Fitting an antibody to a helical patch on a Clostridium GGDEF protein

How do you grip a surface where greasy side chains are interleaved with polar and charged ones? Covering a hydrophobic group usually pays, but burying its polar neighbor without a hydrogen-bond partner usually costs. That is the problem posed by this site on a GGDEF domain-containing protein from Clostridium, where helices and an adjoining loop mix leucine, isoleucine and phenylalanine with asparagine, serine and lysine.

The target sequence: MAIISIDLNDFKIVNDTMGHNVGDELLCDFAKILKLTFEKYGFIGRMGGDEFIVILSGHDVTKVKKIIREFNNNILSFNTINNKKYKISASCGYAIRKKDEIISLKEVYKKADKNMYLNKRELKLASNNKEVISK

The starting binder, an antibody Fv: VH: QVQLVESGAEVKKPGSSVKVSCKASGGTFSNLSLSWVRQAPGQGPEWMGGIFPGPGLTKYAPKFQGRVTITADDFAGTVYMELSSLRSEDTAMYYCAKIDFSREGPFFGVWGKGTTVTVSS VL: QSVLTQPPSVSAAPGQKVTISCSGSSSNIGSYSVSWYQQLPGTAPKLLIYDNNKRPSGIPDRFSGSKSGTSATLGITGLQTGDEADYYCGTRDSGSNDLLVFGGGTKLTVL

Predicted structure:
């Protein structure tokens, strides 16, 4: 069993700079990407305004990594093949509970959330490096 | 392995329209991003537009905006390109190509064999 | 005219090395990865190099790619008569709404 924690980056900024209606459009588009990617593998839940959870059963590390690559590719496809005023950016992290492992869902989620936060920092560092290189 | 097969060659008169298809197999169709690329005789390839069938998104090159329509049929696993108001300059080989992505930009990893559209008066 | 400039033709003898240049700007090659395509006579283009210097499976290592600033280079060593083809560079261009722009192509003749 695996949990993927997902955070929609910059959602507040889009709401604040482009208005609530554009923010709702972004959220609808993101929901479509979540369904396109994860609905065939497991359960999708919303934890808050810009936070999501995916619960997968019967998947190992290799399969979870492939599913996350599929998710990131779908985001890249969305950002490239449209004329929207915004780009979608998401941070994700996962954790796996082995079949016989005695660990609560809450503990698995906390590990996934920590890994999602590390991914968020990694994405910020990569963006900053591109700006430094181009200058 | 993704495979792409375009419909057969077309001969058209100026002012008419053409609709060509591209059947995709070997992948999850709703996750495939596909482009139409044309190549006039003796010239380089030219991107016309692309589609992401899952969310139903399209993007068109400004040169073809208003004349080209790209659609998808998820059940058939097929993408269509319709080019209207045909001119002799539209005589070309038309390819569908799979769009692949890196963080630095897209590229075309798989190409169909192409189909000829000939516009003659 | 394409925003990506390639020499119209290059030639070399079998076994030799050739390079094919692709010149662009900060809005394309300077910002985005370059891909290269081989088009043998009468065939569709085929991906040869992606992400500036990576080869897809099945492409021999005598094909290489590099990028410096706003220019890209395709290198071909150990030339064979079967390498006689048209070669195109491609990249995204932020100066246009095009997903990918291609160079005008370079005809390689193996003499």
């Amino acid at each position: 069993m695996a949990i993927i924690s997902i955070d929609l980056n910059d959602f507040k900024i889009v709401n604040d700079t482009m208005g609530h209606n554009v923010g709702d459009e972004l959220l609808c588009d993101f929901a479509k990407i979540l369904k396109l990617t994860f609905e065939k593998y497991g359960f999708i839940g919303r934890m808050g305004g810009d936070e999501f959870i995916v619960i997968l059963s019967g998947h190992d590390v290799t399969k979870v990594k492939k599913i996350i690559r599929e998710f990131n590719n779908n985001i890249l496809s969305f950002n490239t093949i449209n004329n929207k005023k915004y780009k979608i950016s998401a941070s994700c992290g996962y954790a796996i509970r082995k079949k016989d492992e005695i660990i609560s869902l809450k503990e698995v989620y906390k590990k996934a959330d920590k890994n999602m936060y590390l991914n968020k920092r990694e994405l910020k560092l990569a963006s900053n490096n591109k700006e430094v290189i181009s200058k | 392995q993704v495979q792409l097969v375009e419909s057969g060659a077309e001969v058209k008169k100026p002012g008419s329209s053409v609709k060509v298809s591209c059947k995709a197999s070997g992948g999850t169709f709703s996750n495939l991003s596909l482009s139409w690329v044309r190549q006039a005789p003796g010239q380089g390839p030219e991107w016309m537009g692309g589609i992401f069938p899952g969310p139903g998104l399209t993007k068109y090159a400004p040169k073809f905006q208003g004349r080209v329509t790209i659609t998808a049929d998820d059940f058939a696993g097929t993408v269509y390109m319709e080019l209207s108001s045909l001119r002799s300059e539209d005589t070309a080989m038309y390819y569908c190509a799979k769009i692949d992505f890196s963080r630095e930009g897209p590229f075309f990893g798989v190409w169909g064999k192409g189909t000829t559209v000939t516009v003659s008066s | 005219q394409s925003v990506l400039t390639q020499p119209p033709s290059v030639s070399a003898a079998p076994g030799q090395k050739v390079t094919i240049s692709c010149s662009g700007s900060s809005s394309n090659i300077g910002s985005y990865s370059v891909s290269w395509y081989q088009q043998l006579p009468g065939t569709a283009p085929k991906l040869l190099i992606y992400d500036n210097n990576k080869r897809p499976s099945g492409i021999p290592d005598r094909f290489s790619g590099s990028k410096s600033g706003t220019s890209a280079t395709l290198g071909i060593t150990g030339l064979q008569t079967g390498d006689e083809a048209d070669y195109y560079c491609g990249t995204r261009d932020s100066g246009s709404n095009d997903l990918l722009v291609f160079g005008g192509g370079t005809k390689l003749t193996v003499l």

All structures here are computational models, and the binding effects are predictions computed from their interfaces, not measured. Antibody residues are marked HC for heavy chain or LC for light chain and are numbered sequentially along each chain. Each mutant is built on and compared with the current lead, which at first is the starting design.

What happens when a small serine in the first HC binding loop becomes tyrosine, in HC S33Y?

Result: The mutant ranks far worse. HC S33 forms a hydrogen bond with target S77, whereas the tyrosine version cannot be placed on the target with confidence. A plausible reading is that the ring is too bulky for a spot suited to a short hydroxyl side chain.

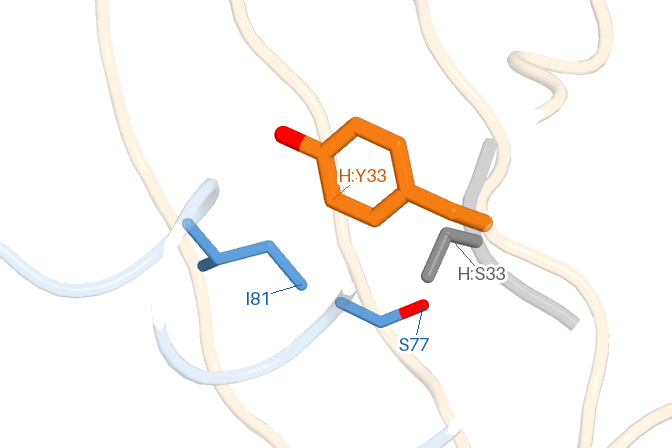
HC S33Y is shown with the old side chain in gray, the new one in orange, and target S77 and I81 in blue. Dashes in these pictures mark polar contacts in a single prediction; only those that persist from model to model count as bonds in the text.

What does LC R92S do by removing a positive charge from the third LC binding loop?

Result: It is expected to reduce affinity sharply. LC R92 lies near target K87, so removing it might seem to relieve repulsion, yet the serine mutant yields no reliable binding geometry. The contacts do not explain this, though the arginine may support the antibody's own loops.

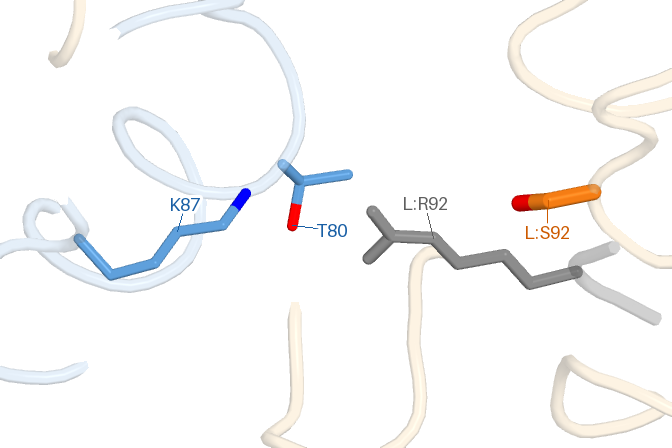
LC R92S is shown with target T80 and K87.

How does HC N31M fare, trading a short amide in the first HC loop for a longer, nonpolar side chain?

Result: It is a better predicted binder and becomes the current lead. The asparagine rests against target L36 and hydrogen bonds to target E70. Methionine gives up that bond, keeps the leucine contact and reaches target N74, while HC L57 loses touch with target I81. The extra reach may outweigh those losses.

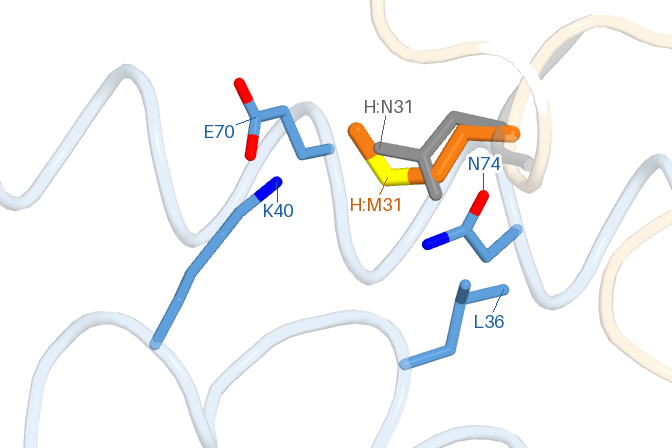
HC N31M is shown among target L36, K40, E70 and N74.

What about HC T58N, a swap between polar residues in the second HC loop?

Result: The mutant ranks about the same and is not kept. Threonine and asparagine both merely graze target I81, N82 and N83, so there is probably little to gain or lose from the exchange.

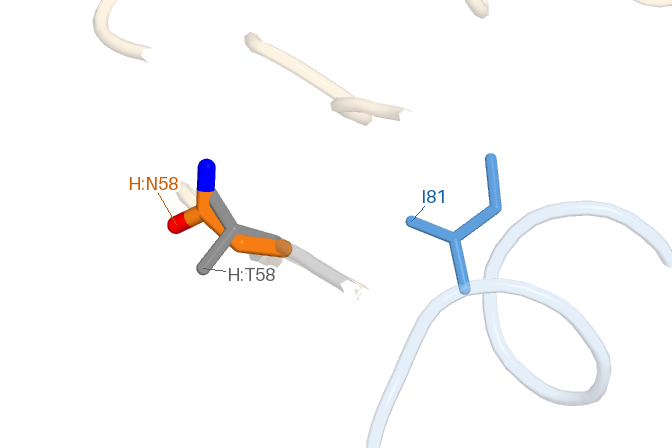
HC T58N is shown beside target I81.

What comes of placing an aromatic ring in the third HC loop with HC S102F?

Result: The mutation is computed to be strongly unfavorable. Serine only brushes target L76, and phenylalanine gets no better hold on it, while the antibody shifts on the target. The ring may disturb the loop or its approach without burying any useful surface.

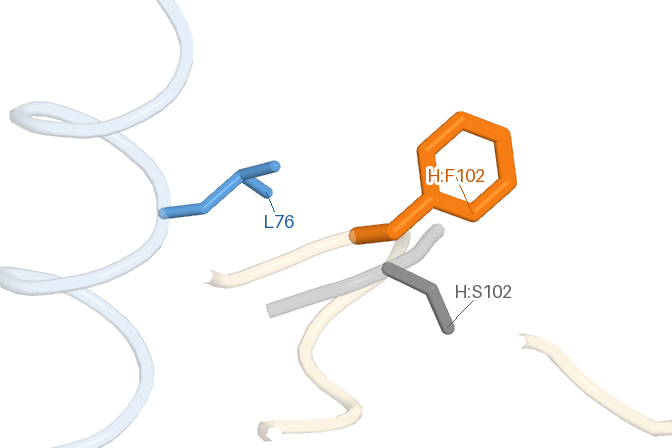
HC S102F is shown with target L76.

How does a charge reversal at the next position, HC R103E, play out?

Result: It is expected to enhance affinity, and it joins HC N31M in the current lead. Neither arginine nor glutamate touches the target consistently, so direct contacts offer no explanation. One possibility is longer-range electrostatics, since the site includes target K32, K40, K87 and K130. An effect on loop shape is also possible.

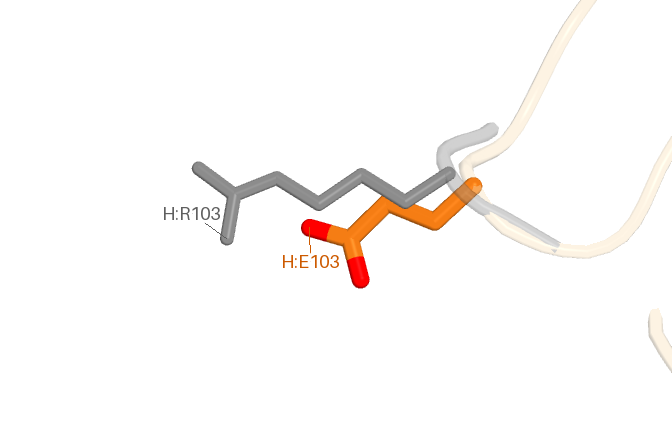
HC R103E is shown with no target residue near enough to draw.

What follows when HC P106H replaces the proline in that same loop?

Result: This is a much poorer predicted binder. The proline has no lasting contact with the target, but with histidine the placement of the antibody becomes uncertain. Proline restricts the backbone, so it may help hold this loop in a useful shape.

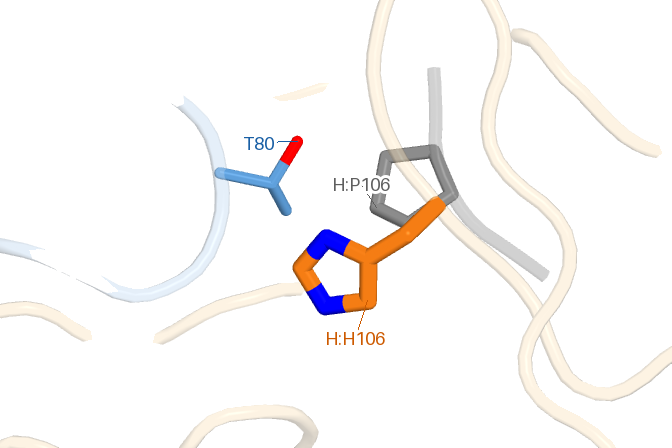
HC P106H is shown with target T80.

And what of HC P55L, which replaces a proline in the second HC loop?

Result: The mutation is computed to be favorable and is carried into the current lead. Proline only skims target L36, whereas leucine settles against both target K32 and L36. HC M31 also gains contact with target E70. Leucine probably covers more of the helix, where even a lysine offers a nonpolar stalk to lean on.

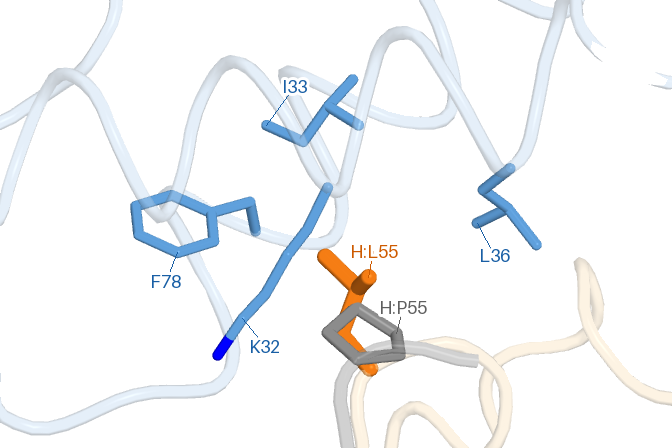
HC P55L is shown with target K32, I33, L36 and F78.

What is the effect of a longer side chain in the first HC loop, through HC S30M?

Result: Predicted binding is essentially unchanged, and the current lead stands. Methionine, like serine, stays at the fringe of target L36. HC L55 picks up a contact with target F78, with no evident benefit.

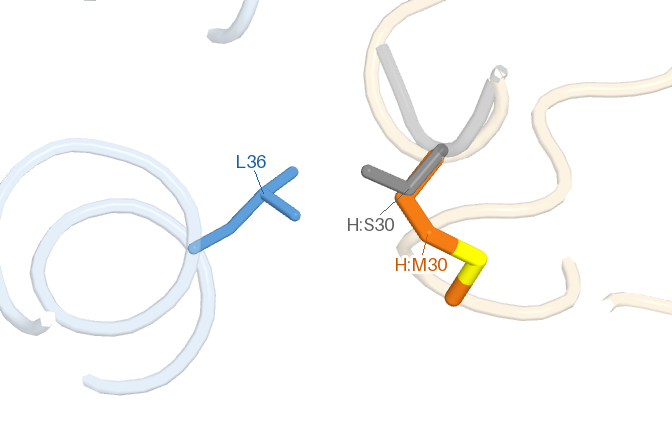
HC S30M is shown next to target L36.

How does HC M31Q compare, restoring an amide at roughly the length of methionine?

Result: It ranks about level, so methionine stays. Glutamine still lies against target L36 and N74, dropping the contact with target E70 and adding a hydrogen bond to target N74. Since methionine outranks the shorter asparagine and glutamine matches methionine, reach appears to matter more here than hydrophobicity.

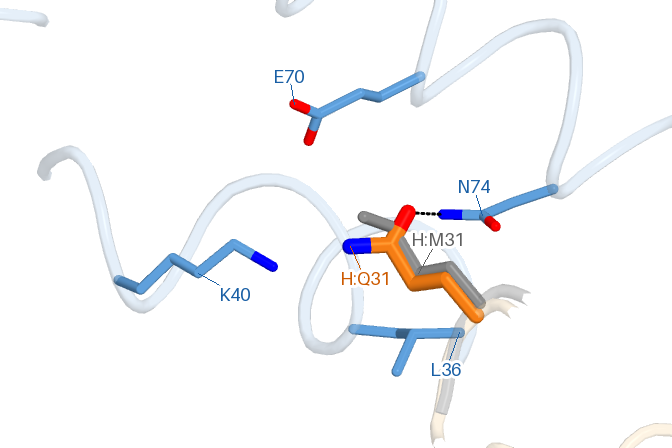
HC M31Q is shown among target L36, K40, E70 and N74.

What if HC S30G removes a side chain altogether?

Result: The mutation is computed to be about neutral and is left behind. Glycine remains as marginal to target L36 as serine is. Elsewhere, HC L55 gains target F78 and HC L57 loses target I81. With glycine, serine and methionine ranking alike, this side chain seems to contribute little.

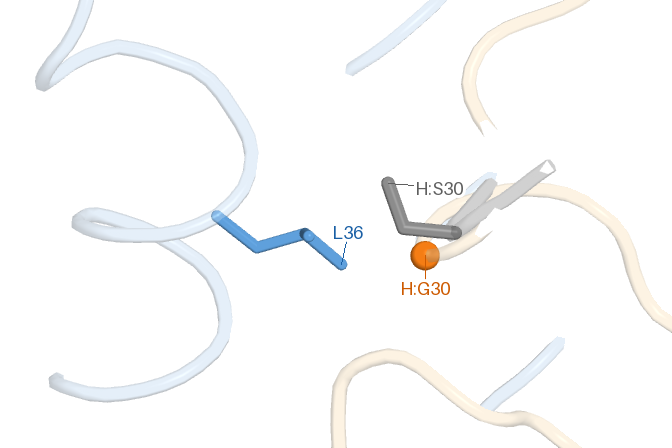
HC S30G is shown with target L36.

How does the interface respond to HC F52I, which exchanges a ring in the second HC loop for a branched side chain?

Result: Affinity is expected to fall steeply. Phenylalanine spans target L36, N74, S77, F78 and I81, and of these isoleucine retains only S77 and I81. The hydrogen bond from HC S33 to target S77 disappears, and HC L57 and HC I99 both lose target I81. New contacts from HC L55 to target I33 and F78, and from LC L99 to target I81, do not compensate. The broad, flat ring seems to provide a fit that hydrophobicity alone cannot.

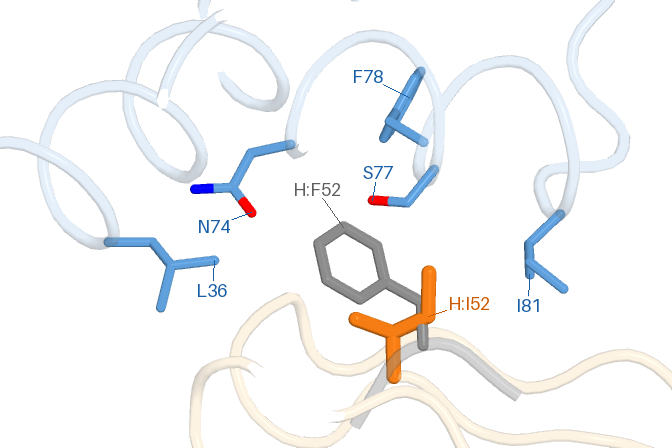
HC F52I is shown with target L36, N74, S77, F78 and I81.

What does HC F52Y do, keeping the ring and adding a hydroxyl?

Result: The mutant ranks far worse. Tyrosine meets the same target residues as phenylalanine and adds a hydrogen bond to target N74, while HC L55 gains target F78. However, HC M31 loses target N74 and HC I99 loses target I81. Accommodating the hydroxyl may displace neighbors, or stripping its water may cost more than the new bond returns.

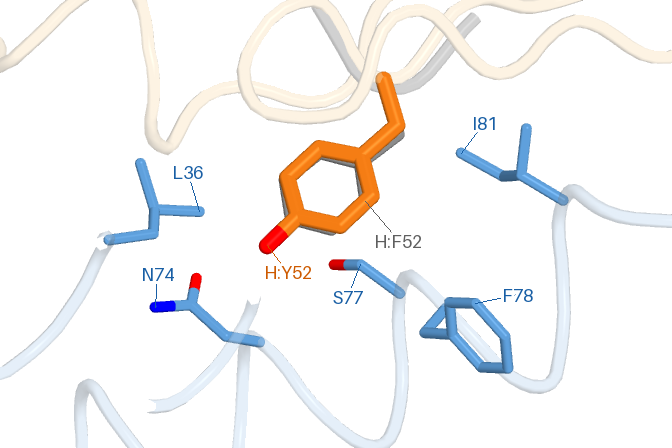
HC F52Y is shown against target L36, N74, S77, F78 and I81.

What happens when HC K59Y puts a ring in place of a flexible lysine in the second HC loop?

Result: It is a far poorer predicted binder. Either side chain leans on target I81, but in the mutant HC M31 and HC F52 lose target N74, and HC S33 loses its hydrogen bond to target S77. HC L55 gains target I33 and F78. The stiffer, wider residue may nudge the center of the interface out of register.

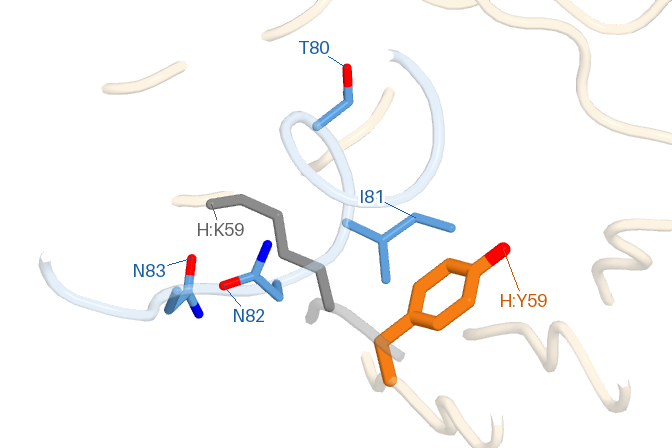
HC K59Y is shown with target T80, I81, N82 and N83.

The best design overall combines HC N31M, HC R103E and HC P55L. It ranks far better than the start, and its interface is modelled with confidence.

Its sequence: VH: QVQLVESGAEVKKPGSSVKVSCKASGGTFSMLSLSWVRQAPGQGPEWMGGIFPGLGLTKYAPKFQGRVTITADDFAGTVYMELSSLRSEDTAMYYCAKIDFSEEGPFFGVWGKGTTVTVSS VL: QSVLTQPPSVSAAPGQKVTISCSGSSSNIGSYSVSWYQQLPGTAPKLLIYDNNKRPSGIPDRFSGSKSGTSATLGITGLQTGDEADYYCGTRDSGSNDLLVFGGGTKLTVL

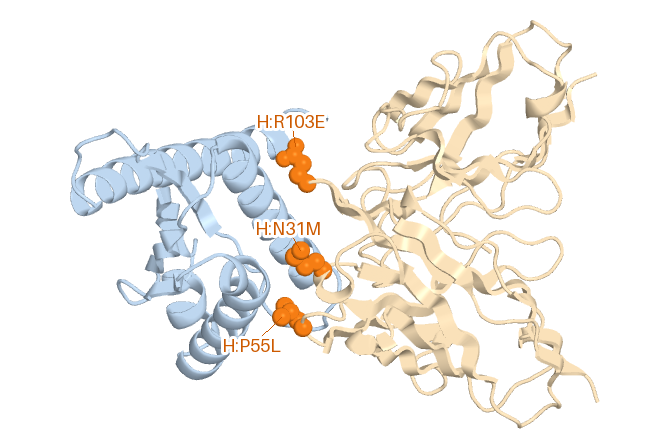
The whole final complex is shown with the target in pale blue, the binder in pale orange, and side chains that differ from the start as orange spheres.

So what does this target want from a binder? The predictions favor a closely fitted center, with phenylalanine at HC 52 bridging target L36 and the stretch from N74 to I81, and a small serine at HC 33 bonding to target S77. Beside that center they favor reach: methionine or glutamine at HC 31 for target L36 and N74, and leucine at HC 55 for target K32 and L36. HC L57, HC K59, HC I99, HC F101 and LC L99 complete the cover from target L76 to N82, although of these only the lysine is tested by mutation.

The predictions also prefer glutamate to arginine at HC 103, and they favor keeping HC P106 and LC R92, none of which is obvious from contacts. They are indifferent to the substitutions tried at HC 30 and HC 58. What they advise against is altering the HC F52 ring, even for an extra hydrogen bond, or introducing bulky aromatics at HC 33, HC 59 or HC 102.